The target is acyl carrier protein from Paenibacillus.

Target sequence: MEITVESRMREIFKSYSVVMSEEELDTPLDELWGVDSITHVQILTTIAQEYNFKITDEDFLFSDLTTFNNIVVFVKQKSA

Starting nanobody binder, numbered sequentially along the chain: EVQLVESGGGLVQAGGSLRLSCVASGIDNDLFAYAWYRQPPGNERDWVATIILSIPDYADSVKGRFTVSRDNAKNTLYLQMNSLEPEDTATYYCWDIVNQIWGQGTLVTVSS

Predicted starting complex, target first:
Amino acid sequence: MEITVESRMREIFKSYSVVMSEEELDTPLDELWGVDSITHVQILTTIAQEYNFKITDEDFLFSDLTTFNNIVVFVKQKSA
Amino acid sequence: EVQLVESGGGLVQAGGSLRLSCVASGIDNDLFAYAWYRQPPGNERDWVATIILSIPDYADSVKGRFTVSRDNAKNTLYLQMNSLEPEDTATYYCWDIVNQIWGQGTLVTVSS
């Protein structure tokens, strides 16, 4: 079985009790059930740790890390 | 290594004020994301406030009385506590959201 960024990220989100339908992959995280600002930061930093990079203030402000799909794009760019 | 050290706790009469500090050391240039929690004697830790970048959020029980802020120069987090009540008696902890590290806590006792 091939491990994709998308599948691994779904596992990380699930570890924080966040499970998304296909329609919710473009939904802002702050509109999802159970995602507060602490959880949002923790998901992002867990992903960054997994892929060996760090999220900075500038990343959080300017890279549009607000939906699952946008975060996937960001991760692929950081890990390419 | 990352360490958080809280200070500023003590004994205060109801209606009084205290300012707590949390100094972070050994932290790389990460996202500034911190929270204050408190643990009343014999109870669970309760969320008090969060500050991410410069945007604060508060538990309903402390809104209008507590203010969280940051010091850009020293990686220092503050909690200004006004109009203190006996129910605010607790050990106060800062929490580094990025590194998932707790401080050792500072005791606040509010007497009636």

Every structure and binding effect described here is computed, not measured.

## Phenylalanine at 31

Is p.Leu31Phe expected to keep, gain or lose binding? It is likely to lose binding against the reference, the best design so far, which for now remains the starting nanobody. In the binder's CDR1 loop, Leu31 rests on target Val41 and Phe60 and forms a backbone-to-backbone hydrogen bond with target Ile55. Phenylalanine adds contact with target Thr56 and Asp57 but loses that bond, perhaps because the ring displaces the backbone.

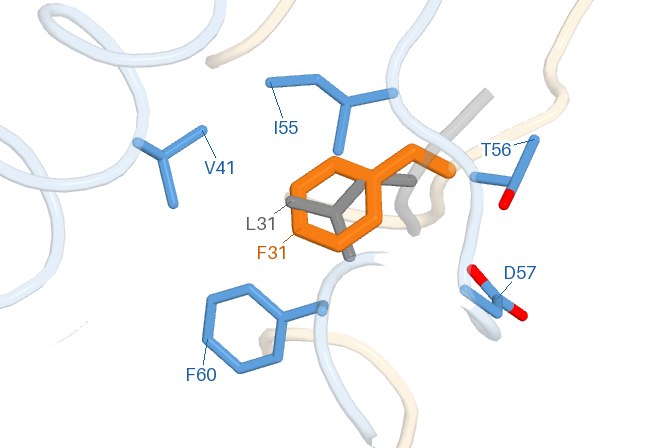
The p.Leu31Phe site, with the old side chain gray, the new one orange, and target Val41, Ile55, Thr56, Asp57 and Phe60 blue. Dashes in these pictures mark polar contacts in a single prediction; the text goes by what most predictions agree on, which may be fewer bonds.

## Aspartate at 52, alanine at 100

Is p.Ile52Asp/p.Gln100Ala likely to make the binder stickier? No, it is predicted to be far less sticky. Ile52 in CDR2 lies against target Ser37, Val41 and Phe60, while Gln100 in CDR3 only grazes target Gln42. The mutant cannot be placed reliably on the target. A charge on that largely nonpolar patch is a plausible cause, though the changes are not separated.

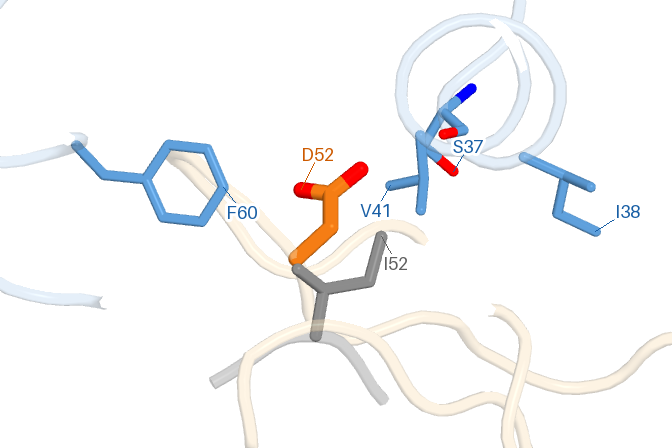
The p.Ile52Asp change beside target Ser37, Ile38, Val41 and Phe60.

## Serine at 28, leucine at 32

How does p.Asp28Ser/p.Phe32Leu stack up against the reference? It falls behind in predicted binding. In the reference's CDR1, Asp28 forms a salt bridge with target Lys54, and Phe32 has a backbone hydrogen bond to target Asp57. With no trustworthy placement for the mutant, we cannot say which change is responsible.

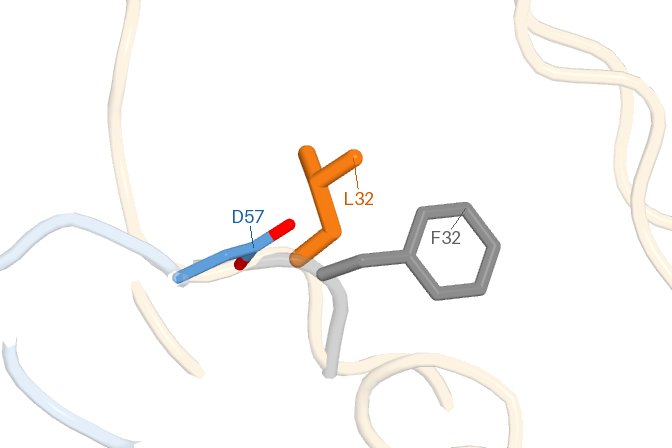
The p.Phe32Leu change beside target Asp57.

## Threonine at 33

What verdict would you give p.Ala33Thr? Unfavourable: predicted binding drops sharply. Binder Ala33 sits against target Val41, and the mutant yields no dependable arrangement of the complex. Threonine's branched, polar side chain may fit poorly where a methyl group sufficed.

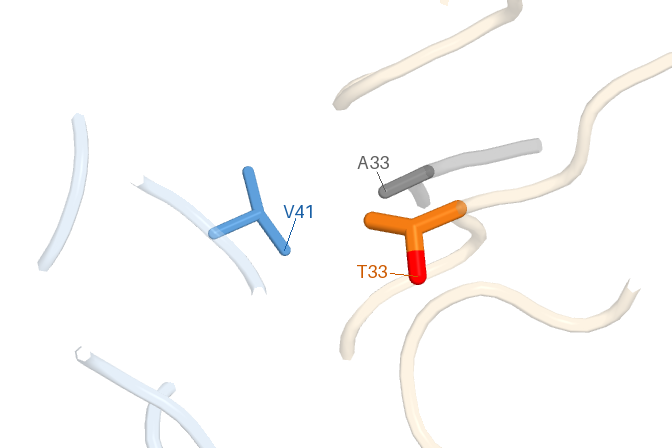
The p.Ala33Thr change beside target Val41.

## Glycine at 30

Could p.Asp30Gly boost affinity? No, binding likely stays level, and the reference stands. Binder Asp30 only brushes target Lys54, Ile55 and Asp57, and glycine is similarly peripheral, so the side chain seems to contribute little in this design.

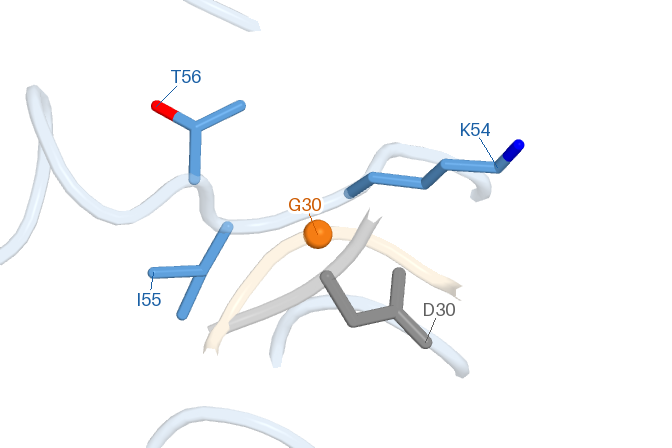
The p.Asp30Gly change near target Lys54, Ile55 and Thr56.

## Arginine at 54

Will the target be bound less tightly after p.Ser54Arg? No, the prediction is tighter binding, and this mutant becomes the reference. Neither residue at this CDR2 position holds a consistent contact with the target, so contacts do not explain the gain. Long-range attraction to an acidic target is one possibility.

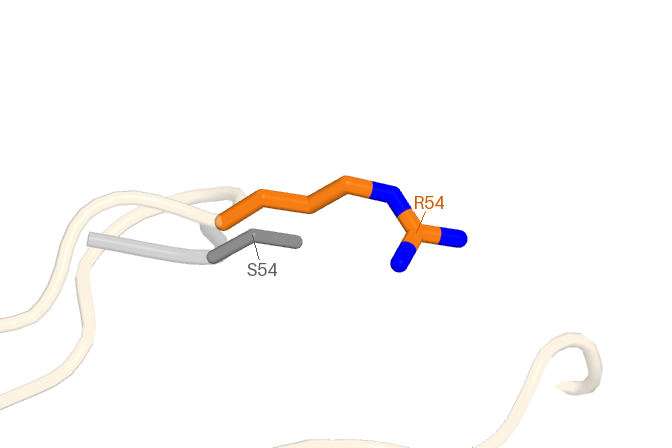
The p.Ser54Arg change, with no target residue close enough to draw.

## Alanine at 53

Should we expect p.Leu53Ala to keep, gain or lose binding? It is likely to gain, and it joins Arg54 in the reference. Binder Leu53 contacts target Asp57, Phe60 and Leu61; alanine gives up Phe60. Meanwhile binder Asp30 settles against target Lys54 and Thr56, and binder Leu31 against target Ile55, although binder Ala33 leaves target Val41. Trimming CDR2 may let the neighbouring CDR1 seat better.

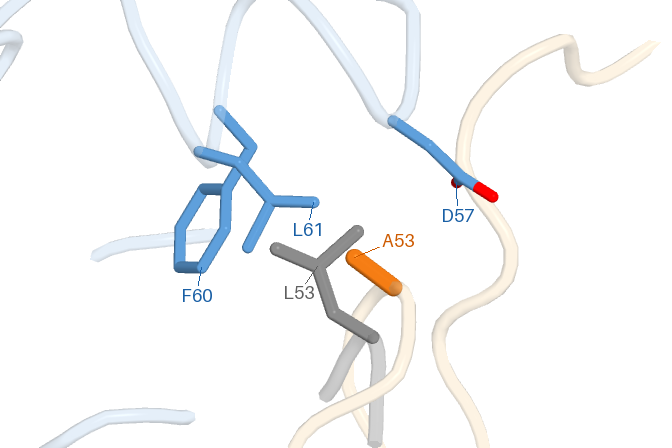
The p.Leu53Ala change beside target Asp57, Phe60 and Leu61.

## Tyrosine at 31

Is p.Leu31Tyr likely to make the binder stickier? No, likely much less sticky. Tyrosine keeps contact with target Val41, Ile55 and Thr56 but loses Asp57, Phe60 and the backbone bond to Ile55. As with phenylalanine, an aromatic ring seems a poor match for the space leucine fills.

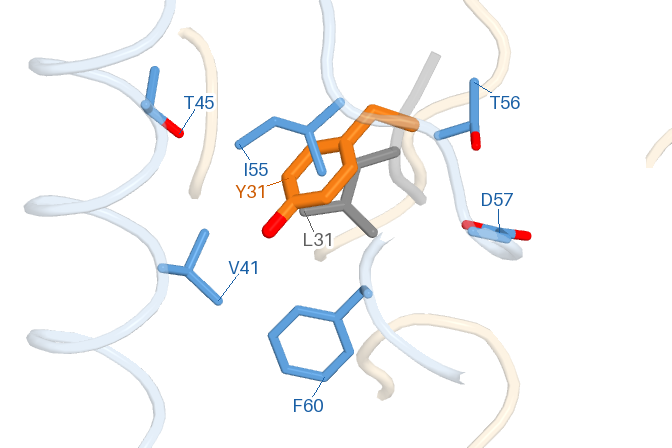
The p.Leu31Tyr change among target Val41, Thr45, Ile55, Thr56, Asp57 and Phe60.

## Glycine at 30, arginine at 99

Where does p.Asp30Gly/p.Asn99Arg stand against the reference? Behind it in computed binding. Glycine gives up Asp30's contacts with target Lys54 and Thr56, and binder Leu31 loses its bond to target Ile55. Neither residue at CDR3 position 99 engages the target steadily. Glycine was tolerated earlier, so Asp30 may matter more now that it lies against the target, but the arginine could also be responsible.

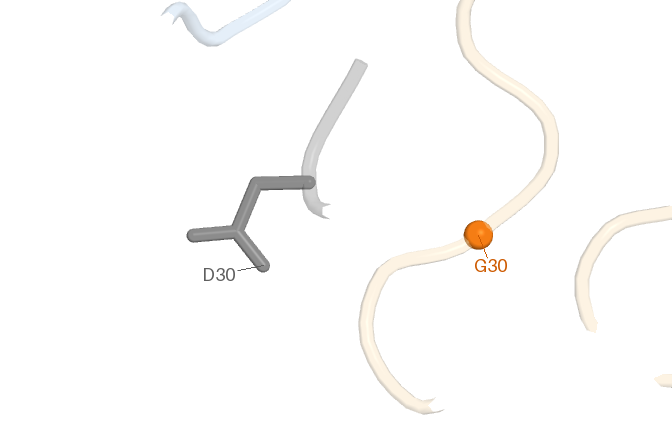
The p.Asp30Gly change, with the old binder laid onto the new pose and no target residue close enough to draw.

## Histidine at 31, tyrosine at 97

How would you judge p.Leu31His/p.Ile97Tyr? Unfavourable, with a large fall in predicted binding. Binder His31 merely skims the target and lacks leucine's backbone bond. In CDR3, Tyr97 keeps isoleucine's contact with target Val41 but loses Ile38. Both changes sacrifice nonpolar packing, and this mutant alone cannot apportion the cost.

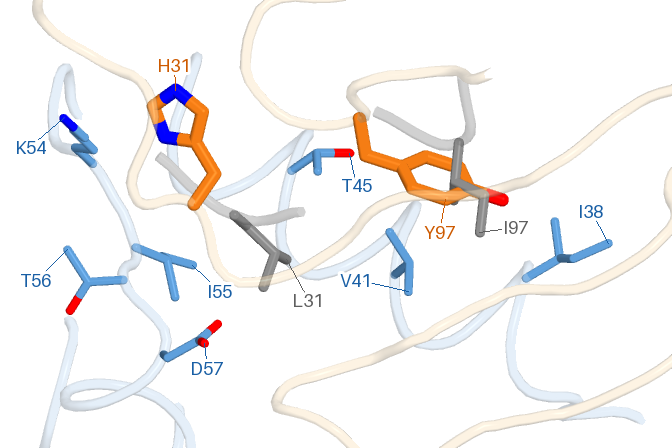
The p.Leu31His/p.Ile97Tyr changes with target residues including Ile38, Val41, Ile55 and Asp57.

## Methionine at 53

Could p.Ala53Met strengthen binding? No, it likely weakens it greatly. Methionine retains target Asp57 and trades Leu61 for Phe60, while binder Leu31 loses target Val41 and its bond to Ile55. Together with alanine's advantage over leucine, this suggests that bulk here unsettles CDR1.

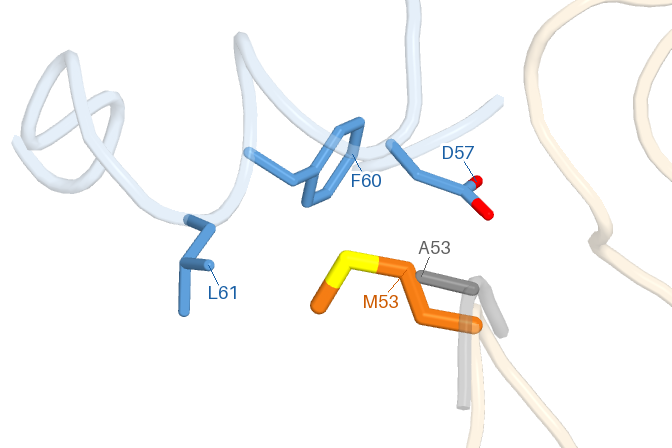
The p.Ala53Met change beside target Asp57, Phe60 and Leu61.

## Glutamine at 32, proline at 52

Will the target be held less tightly after p.Phe32Gln/p.Ile52Pro? Yes, far less tightly, by prediction. Binder Gln32 preserves the backbone bond to target Asp57, but Pro52 keeps only target Phe60, losing Ser37 and Val41. Proline's short reach and constrained backbone may distort CDR2, though glutamine could share the blame.

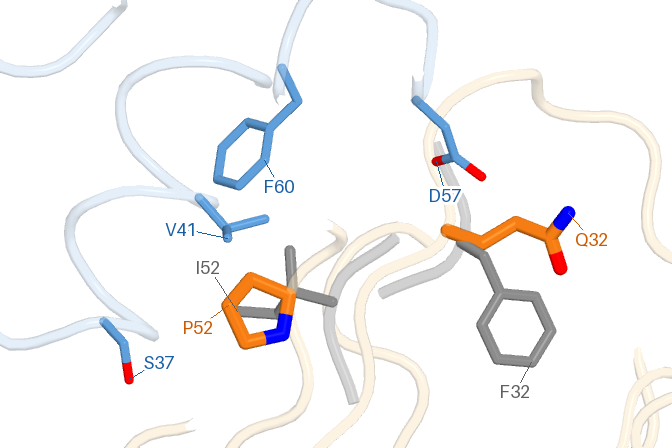
The p.Phe32Gln/p.Ile52Pro changes beside target Ser37, Val41, Asp57 and Phe60.

## Threonine at 28

Would you expect p.Asp28Thr to keep, gain or lose binding? It is likely to keep it, and the reference is unchanged. Threonine gives up both the salt bridge and the backbone hydrogen bond between binder Asp28 and target Lys54. These links appear dispensable, perhaps because water competes well for the same groups.

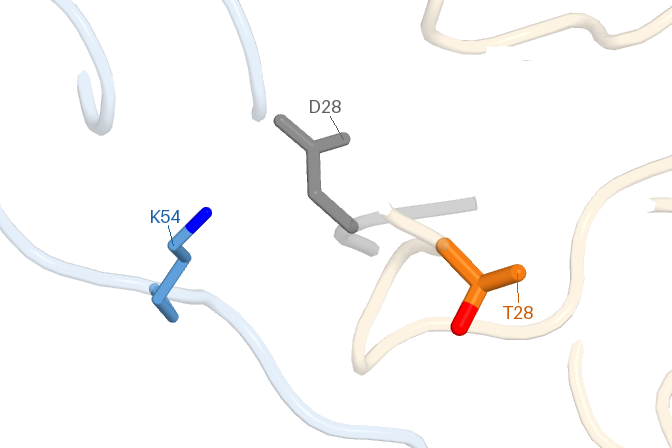
The p.Asp28Thr change beside target Lys54.

## Asparagine at 100

Is p.Gln100Asn likely to give a stickier binder? No, binding is likely unchanged, so glutamine stays. Binder Gln100 makes only glancing contact with target Tyr16 and Gln42, and the shorter asparagine has no lasting contact. There seems to be little here to lose.

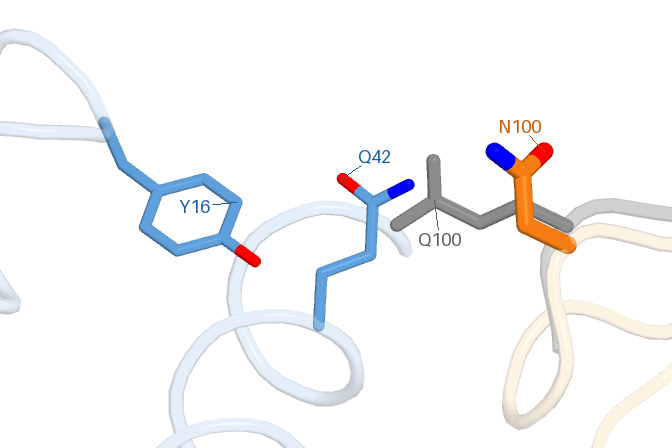
The p.Gln100Asn change near target Tyr16 and Gln42.

## Tryptophan at 52

How does p.Ile52Trp compare with the reference? It is far behind in modelled binding. Tryptophan keeps target Val41 and Phe60, leaves Ser37 and reaches His40 and Leu44. However, binder Leu31 loses target Val41 and Thr56, and binder Ala53 loses target Asp57. The large ring appears to win its contacts at its neighbours' expense.

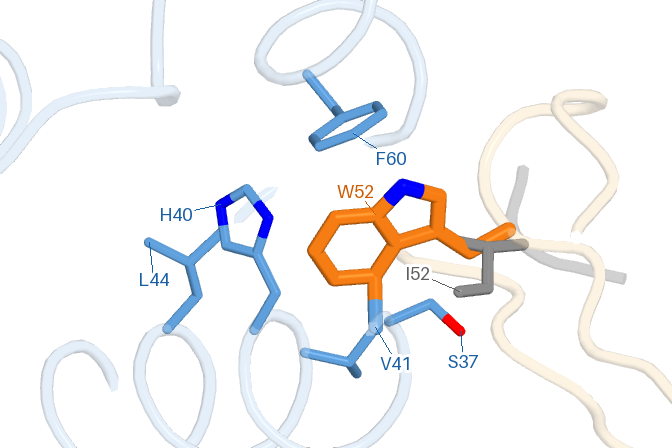
The p.Ile52Trp change among target Ser37, His40, Val41, Leu44 and Phe60.

## Histidine at 31

What is your verdict on p.Leu31His alone? Unfavourable: expected binding falls steeply. Leucine's broad packing and backbone bond give way to a faint touch on target Asp57. Binder Phe32 loses its bond to that residue, and binder Asp30 now brings a like charge near it. A polar ring seems unable to anchor CDR1, even with Ile97 intact.

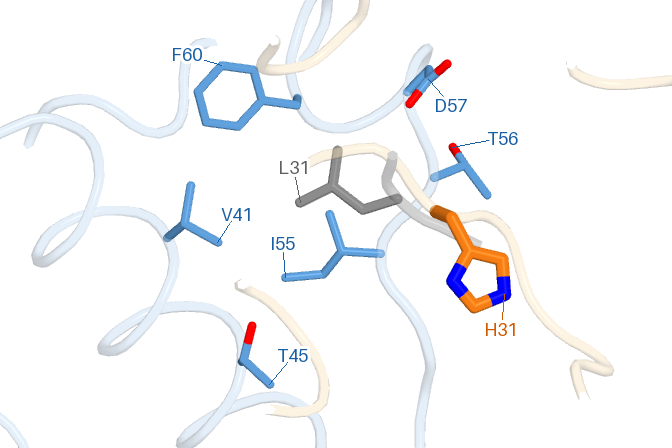
The p.Leu31His change among target Val41, Thr45, Ile55, Thr56, Asp57 and Phe60.

## Proline at 32, phenylalanine at 52

Could p.Phe32Pro/p.Ile52Phe raise affinity? No, a large reduction is predicted. Binder Pro32 loses the backbone bond to target Asp57, consistent with proline's lack of an amide hydrogen. Binder Phe52 trades target Ser37 for His40, and binder Leu31 again loses target Val41 and Thr56. This resembles the tryptophan mutant, but either change could do the damage.

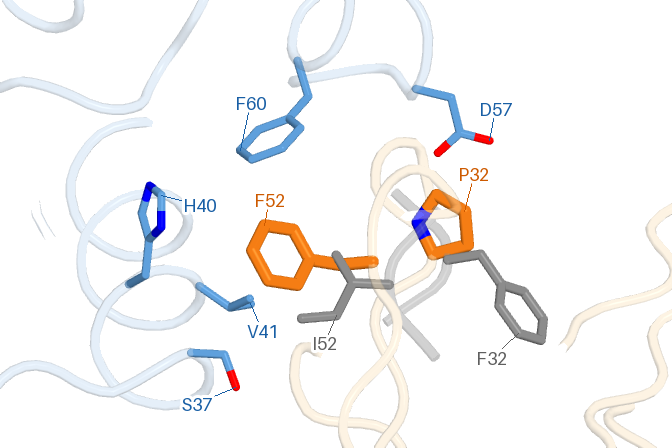
The p.Phe32Pro/p.Ile52Phe changes beside target Ser37, His40, Val41, Asp57 and Phe60.

## Leucine at 50, glutamate at 57

Will the binder's grip loosen after p.Thr50Leu/p.Asp57Glu? No, it is predicted to tighten, and both CDR2 changes enter the reference. Binder Thr50 hardly reaches target Ser37 and Ile38, whereas Leu50 lays a nonpolar side chain against Ile38. The binder's own Asp57 has no stable target partner, but the longer glutamate hydrogen-bonds to target Ser37. Either or both may supply the gain.

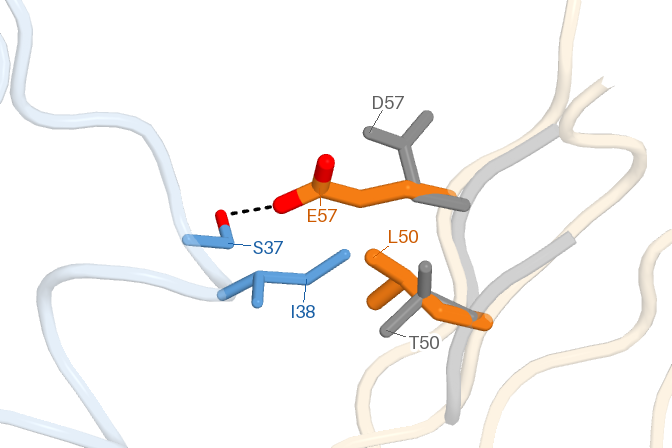
The p.Thr50Leu/p.Asp57Glu changes beside target Ser37 and Ile38.

## Glutamate at 28, valine at 52

Is p.Asp28Glu/p.Ile52Val expected to keep, gain or lose binding? It is likely to lose a great deal. Binder Glu28 forms a salt bridge to target Lys54 in place of a backbone bond, and the shorter Val52 loses target Ser37. Binder Asp30 also leaves target Lys54 and Thr56, and binder Leu31 leaves target Val41. Even conservative changes can apparently shift the interface, though their separate effects are unknown.

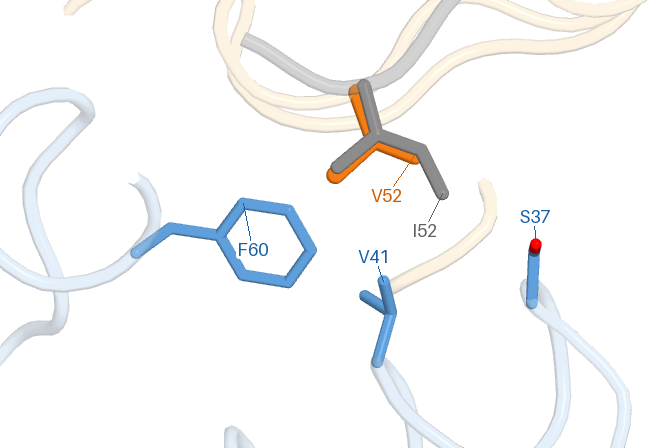
The p.Ile52Val change beside target Ser37, Val41 and Phe60.

## What the target wants

The best design carries p.Thr50Leu/p.Leu53Ala/p.Ser54Arg/p.Asp57Glu. It is predicted to bind far better than the starting nanobody, with a confidently modelled interface.

Final sequence: EVQLVESGGGLVQAGGSLRLSCVASGIDNDLFAYAWYRQPPGNERDWVALIIARIPEYADSVKGRFTVSRDNAKNTLYLQMNSLEPEDTATYYCWDIVNQIWGQGTLVTVSS

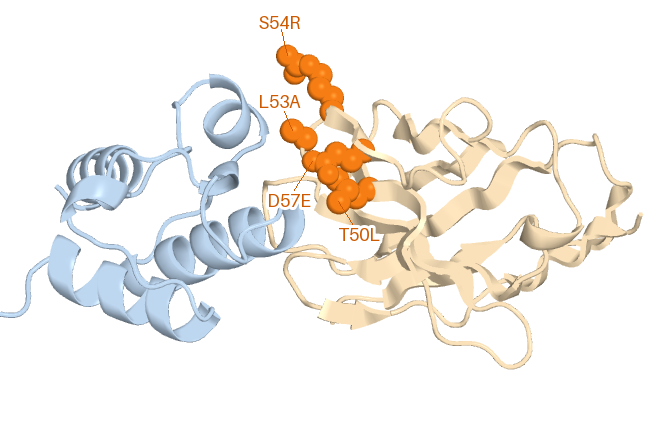
The whole final complex, with the target pale blue, the binder pale orange and side chains that differ from the start as orange spheres.

The predictions favour medium-sized aliphatic side chains over the target's nonpolar Ile38, Val41 and Phe60, supplied by binder Leu31, Leu50, Ile52 and Ile97. Binder Trp95 and Val98 extend the packing onto target Ile38 and Thr45, respectively. Backbone hydrogen bonds join binder Leu31 to target Ile55 and binder Phe32 to target Asp57.

Around this core, they favour a small residue at binder position 53 and arginine at 54, both of which lie against target Leu61 in the final model. Glutamate at binder position 57, reaching target Ser37, is favoured in combination with Leu50. Binder positions 28 and 100 tolerate threonine and asparagine, respectively.

They argue against rings at binder position 31, threonine at 33, tryptophan at 52 and long side chains at 53. Every mutant that replaces Ile52 fares far worse, although most carry a second change. Above all, the predictions favour preserving the seating of Leu31 and Ile52 over adding contacts that disturb it.